Designing a minibinder for a Ruoffia lysin domain

The target is a bacteriophage lysin domain-containing protein from Ruoffia, or possibly a single domain of it.

Target sequence: MASRTAVIQWYLDHEGKVTYAKSKEKRCGPDSYDSASAMFSALIAGRFLPYGSGLGSMSLLLQLDNVLLHEIKRNEIQAGDIFIAGFKRKHLSEHAYTGVALDFHNVIYCIEDADGIIRTTNHGWSSRSVKWYRLAEPIDTDFKPRKFISGKTVFVR

Starting binder, 64 residues: MAIFIKQEGGNYRLELRDYEPSSSDADHTMEDHFKFLKEVARYHGDKKLLAFLEKAEAEYKKSQ

Here is the predicted structure of the unmutated complex.
């Protein structure tokens, strides 16, 4: 049902054909996207999210950690893996962005500096500022308590 | 502030993390975050996760 290939294909279909925009009026396509709305559009096309989902934000994307996003090491990158970049210490900065791996070396992403969707290499990217994830549908899994970075823990047993 | 689902052993856990808002992100409340995650759980038919999220949201609201 869900397809990582379709996530990649959404980006390929829009490469060089859209511009970058953050405004509510323009960020949700068809002509313009921001980094998060492009990723949410691709996730909908890949059936990881339902049609009619909002096109999110970087903070909502990060909410999918341990739900649809399963962190991997940089040396495990494969086509269809996604990244979240722009961490400052342990938080997303205001310049956070995301994209999808085409292969071990290359990504495709929607970025302001390129005014749209382009490919680039991940050469020189730091594991401190970029995290990598494998997409998978959620399945019945068990959770354990983890050490906080900051904030409150709510335990539900 | 953003919520993250953590799973270890036989329990689900919410982890609240500090989050630096950016001018490029949409403004989202804790209610928006719970709504989003529940939609994802429903879409994938993950009844255990959905039950966890409903219970966690209720406990979060009581703590306010």
């Amino acid at each position: 049902m869900a397809s990582r290939t379709a996530v990649i294909q959404w980006y390929l279909d829009h490469e060089g054909k859209v511009t970058y925009a953050k405004s509510k009026e323009k960020r949700c396509g068809p002509d313009s996207y921001d980094s998060a709305s492009a990723m949410f559009s691709a996730l909908i096309a890949g059936r990881f999210l339902p049609y009619g989902s909002g096109l999110g934000s970087m903070s909502l994307l990060l909410q999918l950690d341990n739900v649809l996003l399963h962190e991997i090491k940089r040396n495990e990158i494969q086509a269809g893996d996604i990244f979240i970049a722009g961490f400052k210490r342990k938080h997303l900065s205001e310049h956070a962005y995301t994209g999808v791996a085409l292969d071990f070396h290359n990504v495709i992403y929607c970025i302001e500096d390129a005014d749209g969707i382009i490919r680039t290499t991940n050469h020189g990217w730091s594991s401190r500022s970029v995290k990598w994830y494998r997409l998978a549908e959620p399945i019945d899994t068990d959770f354990k308590p983890r050490k906080f970075i900051s904030g409150k823990t709510v335990f539900v047993r | 502030m953003a919520i993250f689902i953590k799973q270890e052993g036989g329990n689900y856990r919410l982890e609240l993390r500090d989050y630096e808002p950016s001018s490029s992100d949409a403004d989202h409340t804790m209610e928006d975050h719970f709504k989003f995650l529940k939609e994802v759980a429903r879409y994938h038919g993950d009844k255990k996760l959905l039950a966890f999220l409903e219970k966690a949201e209720a406990e979060y609201k009581k703590s306010q």

The site on the target centers on a helical stretch from M58 to L64, with F40 nearby. Around it lie loops that include R47 to P50, D65 to L68, K90 to E94 and A136 to I139.

Every structure and outcome here is a computed view of the interface, not a laboratory finding. Each step edits the working design, the best binder so far, and is compared with it. Edits are always in the binder.

1. The binder's F36, in helix 2, rests against target F40, L49, L60 and L64, and its loop residue S22 meets target E94. E15 and E59 only graze the target. If you try E15->D/S22->V/F36->Q/E59->H, what predicted outcome would you anticipate? Result: A decline, so the starting binder stays. The pose shifts, and Q36 hydrogen-bonds to target Q63 and the L60 backbone but loses F40 and L49. Putting a polar amide in this hydrophobic patch is a likely cost, though four edits share the outcome.

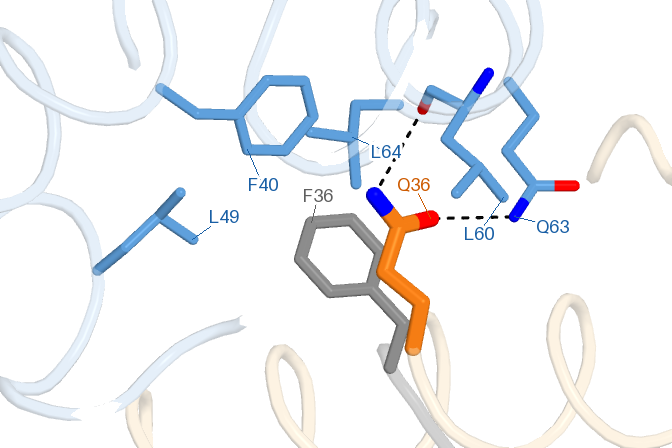
F36->Q beside target F40, L49, L60, Q63 and L64, with the old side chain gray, the new one orange and target residues blue. Here and below, any dashes link polar atoms that lie close in one sampled model; the text goes by what most predictions agree on, which may be fewer bonds.

2. The binder's L16, in strand 2, makes a backbone-to-backbone hydrogen bond with target K152. Does L16->V raise predicted binding? Result: It doesn't; binding is about flat, and the edit is dropped. V16 has no lasting contact with the target, which suggests that the lost bond contributes little.

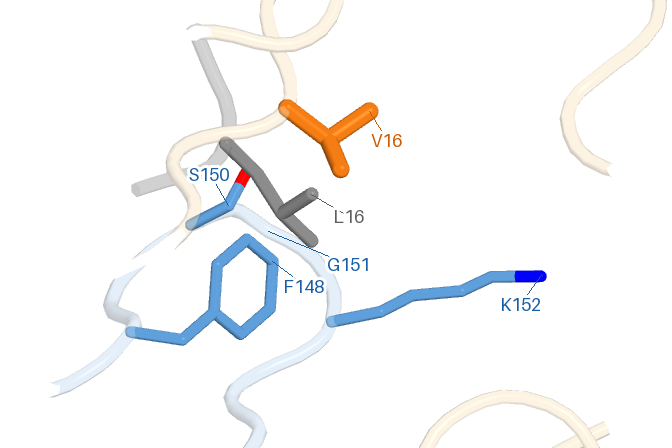
L16->V near target F148, S150, G151 and K152.

3. In the binder, F4 of strand 1 leans on target L62, S22 on target E94, and H33 of helix 2 on target L60 and Q63. Loop residue D46 skims target P138 to D140. After F4->Q/S22->R/H33->Q/D46->E, is the binder expected to bind more or less avidly? Result: More avidly, it seems, and all four edits enter the working design. In a shifted pose, Q33 hydrogen-bonds to target Q63, E46 settles against I139, R22 stays by E94, and Q4 only brushes L62. Pairing two glutamine amides plausibly helps, but no edit can be credited alone.

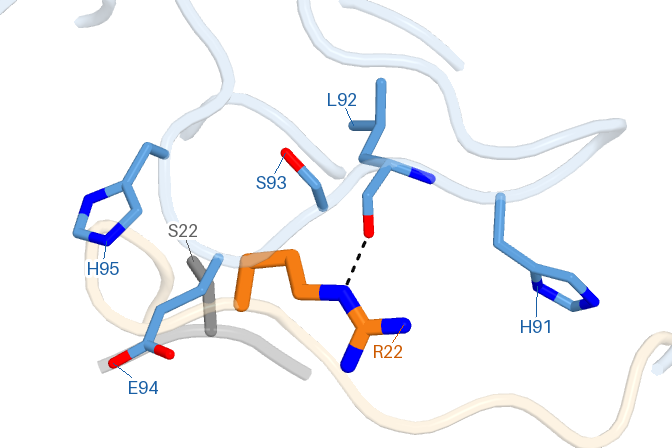
S22->R beside the target loop from H91 to H95.

4. The binder's Q33 now hydrogen-bonds to target Q63, while S23, in helix 1, lightly touches target E94. Is S23->G/Q33->L predicted to be affinity-enhancing, affinity-reducing or neutral? Result: Affinity-reducing, so neither edit is kept. L33 merely grazes target L60 and Q63, and its side chain cannot hydrogen-bond. That loss may explain the decline, though glycine could also loosen helix 1.

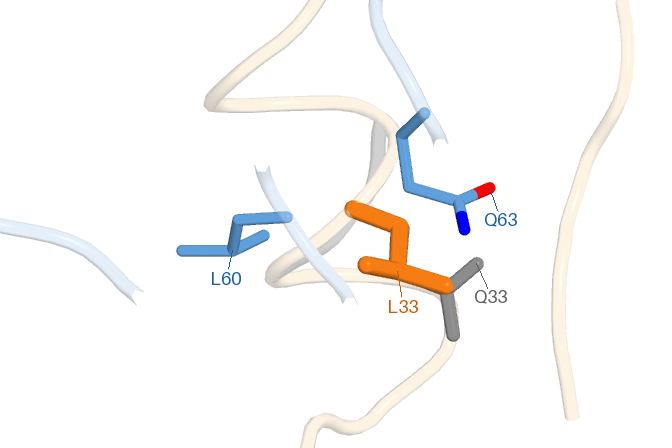
Q33->L near target L60 and Q63, with the old binder laid onto the new pose.

5. The binder's I5, in strand 1, hydrogen-bonds through its backbone to target N66 and sets its side chain against target V67. Would I5->A make the binder better in the prediction? Result: Probably not; it looks worse, and I5 stays. Alanine keeps the backbone bond but loses V67, the pose moves, and the binder's L49 also leaves V67. The larger side chain probably helps seat the binder on this nonpolar spot.

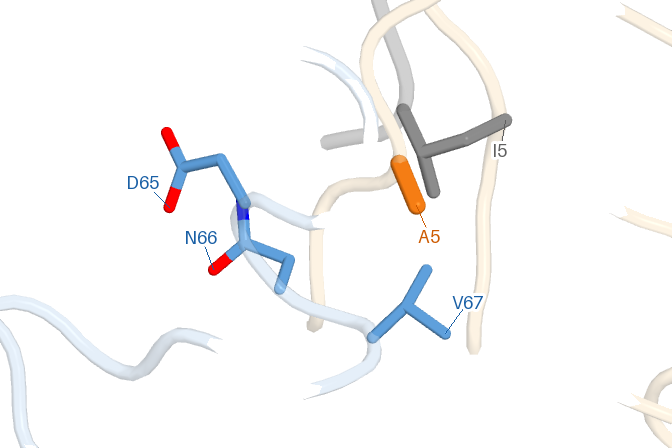
I5->A beside target D65, N66 and V67.

6. The binder's Y43, in helix 2, lies along target R47, F48, L49 and P50 and hydrogen-bonds to the R47 backbone. A56, in helix 3, makes no regular contact. What would you anticipate for modelled binding with Y43->Q/A56->L? Result: A large decline, and the pair is discarded. No reliable pose emerges, so new contacts cannot be read. Losing the broad aromatic ring is the likelier cause, although leucine might also disturb the binder's fold.

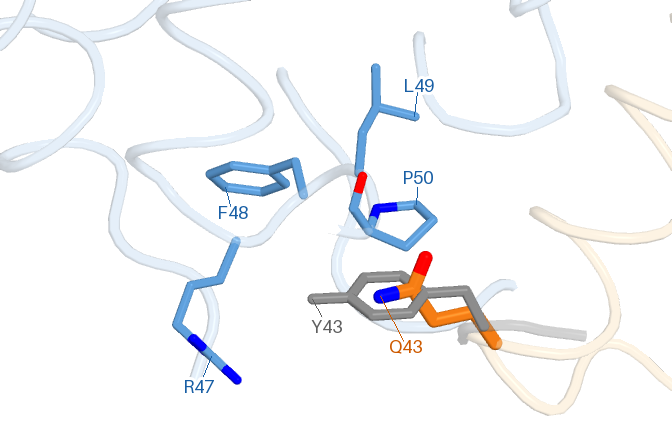
Y43->Q near target R47 to P50, with the variant laid onto the earlier design's pose.

7. One helical turn before Y43 and its contacts with target R47 to P50, the binder's V40 touches target L49 and L64. Its S24 skims target K22, and its E59 is free of the target. Does S24->W/V40->I/Y43->I/E59->L raise predicted binding? Result: It doesn't; it lowers it sharply, and the working design stands. In a shifted pose, W24 reaches target K24 and R27, and I40 adds P50 and V67. However, I43 keeps only P50 and loses the hydrogen bond. Hydrophobicity alone may be unable to replace tyrosine's reach and hydroxyl.

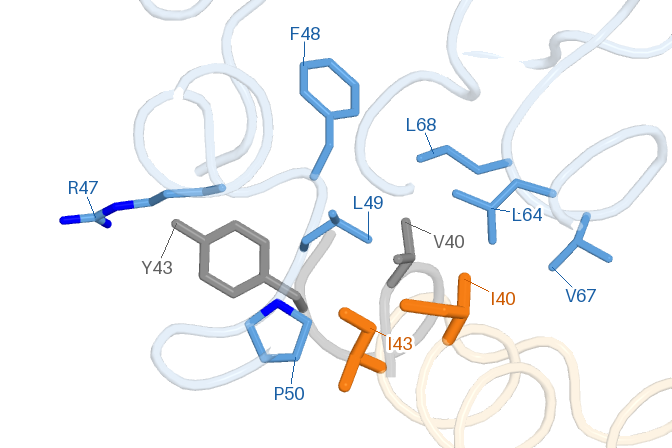
Y43->I and V40->I beside target R47 to P50, L64, V67 and L68.

8. The binder's A26, in helix 1, has no consistent target partner. After A26->N, is the binder expected to bind more or less avidly? Result: Apparently neither; binding looks about unchanged, and A26 stays. The pose shifts and N26 brushes target S57, M58 and S59, probably too lightly to matter.

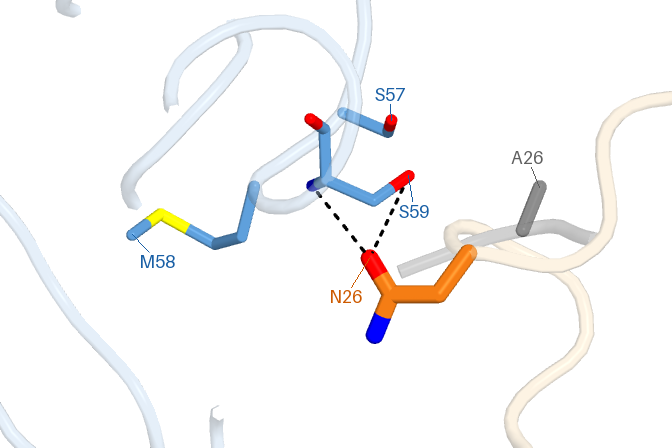
A26->N near target S57, M58 and S59, with the old binder laid onto the new pose.

9. The binder's Q7, in strand 1, rests on target N66, and its V40 on target L49 and L64. K48 and E59, in helix 3, hold no stable contacts. How would you classify the predicted effect of Q7->I/V40->S/K48->R/E59->D on affinity? Result: Strongly affinity-reducing, so none is kept. I7 still meets target N66, and R48 gains F148 and a hydrogen bond to the R146 backbone. S40, though, only grazes L64 and V67. A small polar residue in that hydrophobic patch is the leading suspect among the four.

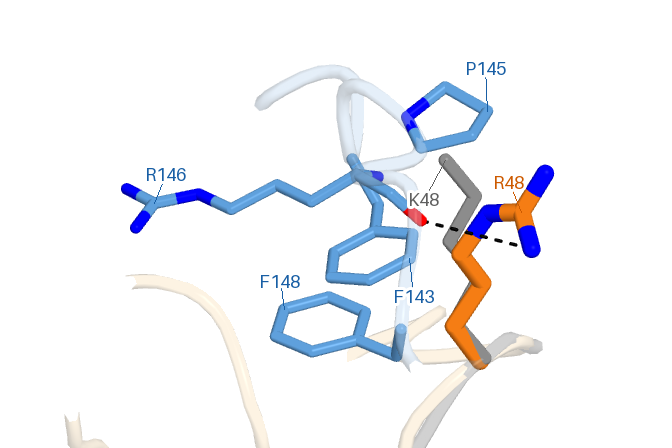
K48->R near target F143, P145, R146 and F148, with the old binder laid onto the new pose.

10. The binder's V40 and Y43 together cover target L64 and R47 to P50. In helix 3, F52 just reaches target F148 and K55 has no settled partner. Would V40->I/Y43->D/F52->Y/K55->R make a better binder by prediction? Result: Probably not; it looks far worse and is set aside. The complex cannot be placed with confidence. A short, charged aspartate seems ill suited to the surface that tyrosine covers, but the other edits may contribute.

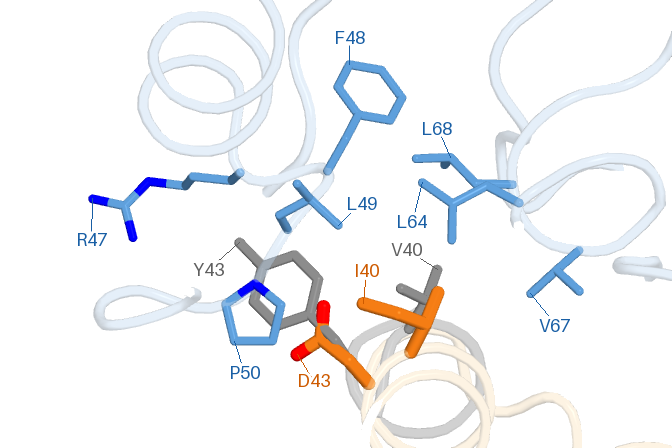
Y43->D and V40->I near target R47 to P50, L64, V67 and L68.

11. In helix 2, the binder's F36 sits against target F40, L60 and L64, and its E39 against target P50 and S53. Q4 brushes target L62, while K48 has no firm contact. If you try Q4->E/F36->Y/E39->A/K48->Y, what computed outcome would you anticipate? Result: A large decline, and the edits are dropped. Y36 hydrogen-bonds to the target G54 backbone but leaves L64, E4 and A39 lose their contacts, and Y48 finds F148. The added hydroxyl may pull the ring out of place, though the pose shifts and the edits cannot be separated.

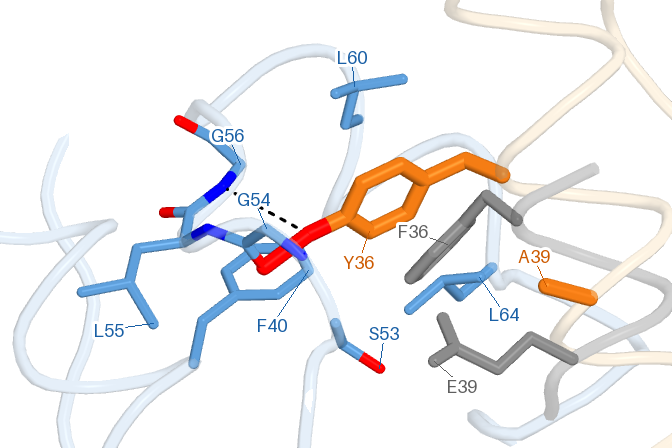
F36->Y and E39->A near target F40, S53 to G56, L60 and L64.

12. Two binder loop residues, R22 and E46, lie against target E94 and I139 respectively. Does R22->G/E46->D raise predicted binding? Result: It doesn't; binding is roughly flat, so the working design keeps R22 and E46. G22 hardly reaches target E94, while D46 still meets I139. This suggests that arginine adds little in this pose, despite the neighboring negative charge.

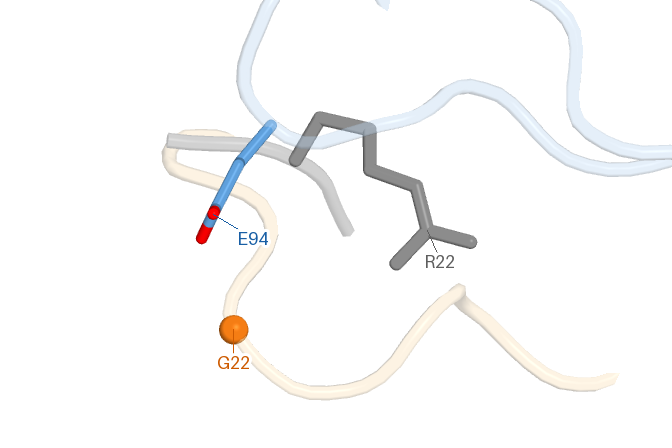
R22->G near target E94, with the old binder laid onto the new pose.

13. The binder's H44, in helix 2, hydrogen-bonds to the target F48 backbone and touches F48 and L68. Its I5 contacts target V67, its F36 the patch around target L60, and its Y43 target R47 to P50. After I5->S/F36->I/Y43->E/H44->F, is binding expected to be more or less avid? Result: Far less avid, it seems, and nothing is carried forward. There is no trustworthy pose to inspect. Changing four well-connected residues probably removes too much support, and the share of each is unknown.

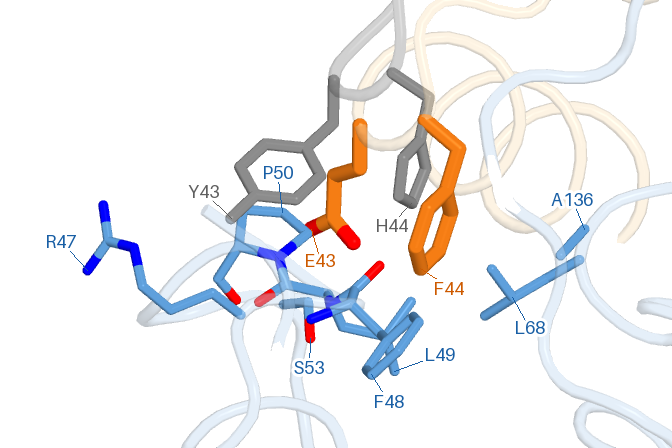
H44->F and Y43->E near target R47 to P50, S53, L68 and A136, with the variant laid onto the earlier design's pose.

14. The binder's K48, in helix 3, has no persistent contact with the target. Is K48->I predicted to be affinity-enhancing, affinity-reducing or neutral? Result: About neutral, and K48 stays. The pose shifts, but I48 only skims target K147, so the position appears peripheral.

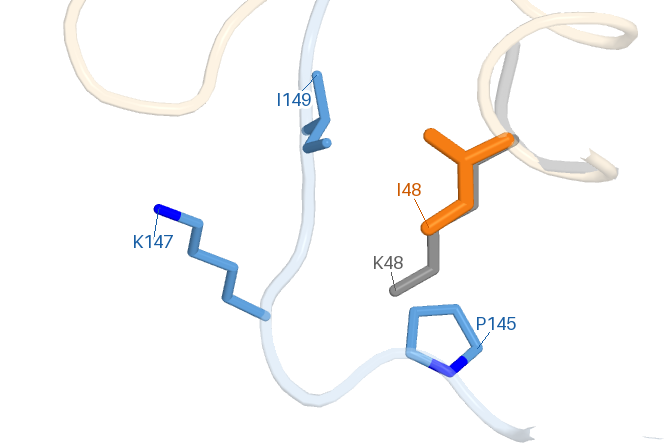
K48->I near target P145, K147 and I149, with the old binder laid onto the new pose.

15. In strand 1, the binder's A2 and Q4 make only glancing contact with target Q63 and L62 respectively. Would A2->H/Q4->F make the binder better in the prediction? Result: Probably, yes, and both edits join the working design. H2 rests on target Q63, and the restored F4 covers L62 and Q63. The pose shifts, and the binder's R22 gains hydrogen bonds to the target S93 and E94 backbones. The two rings probably cover the target helix more fully, and step 3 may have succeeded despite losing F4.

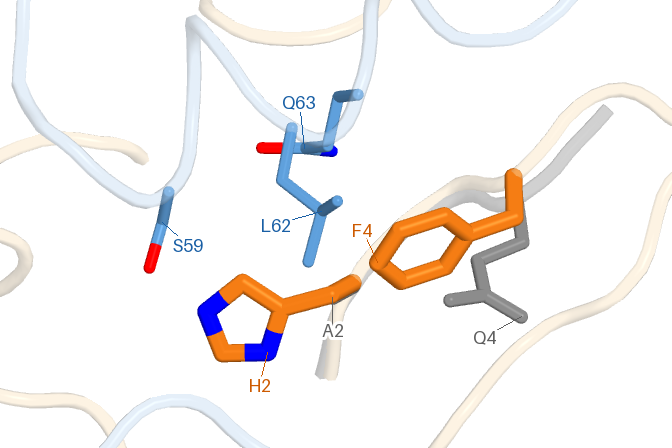
Q4->F and A2->H near target S59, L62 and Q63, with the old binder laid onto the new pose.

16. The binder's R22 now touches target M58, L92 and E94 and hydrogen-bonds to the target backbone at S93 and E94. What would you anticipate for predicted binding with R22->L? Result: An improvement, and L22 is kept. Leucine gives up those bonds and M58 but nestles against target L92, S93 and E94, while the binder's H44 regains target L68. Leucine may fit this loop more snugly than flexible arginine. The smaller valine in step 1 came with other edits, so it does not test this idea cleanly.

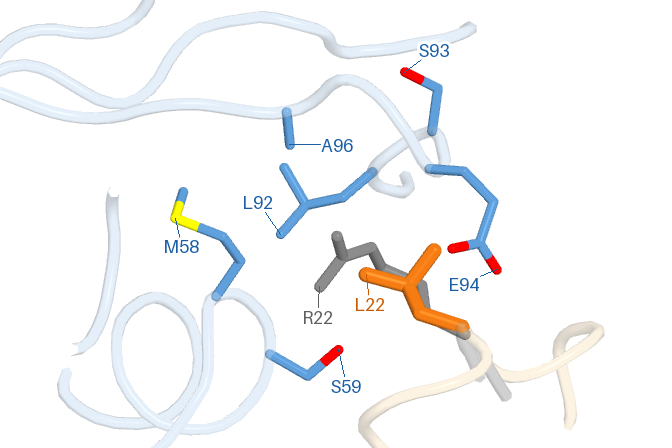
R22->L beside target M58, S59, L92, S93, E94 and A96.

The best design overall comes from step 16 and differs from the start by A2->H/S22->L/H33->Q/D46->E. Its predicted binding is far better than the starting binder's, and its modelled interface is confident.

Final sequence: MHIFIKQEGGNYRLELRDYEPLSSDADHTMEDQFKFLKEVARYHGEKKLLAFLEKAEAEYKKSQ

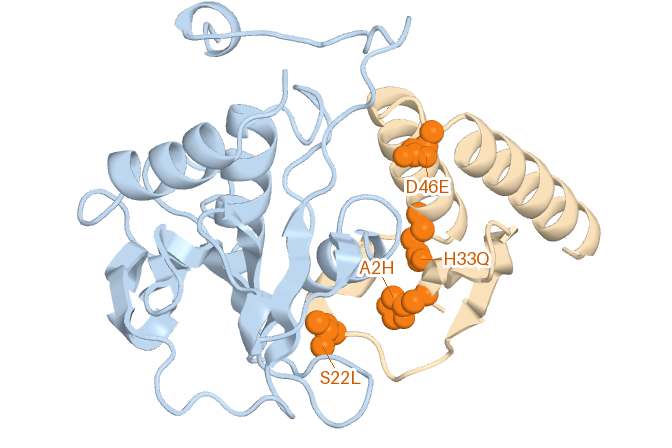
The whole final complex, with the target pale blue, the binder pale orange and side chains that differ from the start shown as orange spheres.

What does this target want from a binder? The predictions favor a hydrophobic center on helix 2, with F36 against target F40, L60 and L64, and V40 against target L49, L64 and V67. Beside them, the binder's Y43 and H44 offer rings that both cover the target loop around F48 and hydrogen-bond to its backbone. Every variant replacing Y43 fares far worse, although each carries other edits.

Around that center, the predictions favor a bulky nonpolar residue like I5 against target V67 and a leucine at binder position 22 against target L92 to E94, each supported by a single edit. Grouped edits also point to rings at binder positions 2 and 4 over target L62 and Q63, and to a hydrogen-bonding glutamine at 33 facing target Q63.

The predictions argue against shrinking the binder's I5, replacing its Y43, or adding polarity at its positions 36 and 40. Single edits at binder positions 16, 26 and 48 change little, and new contacts at the rim do not appear to make up for a weakened center.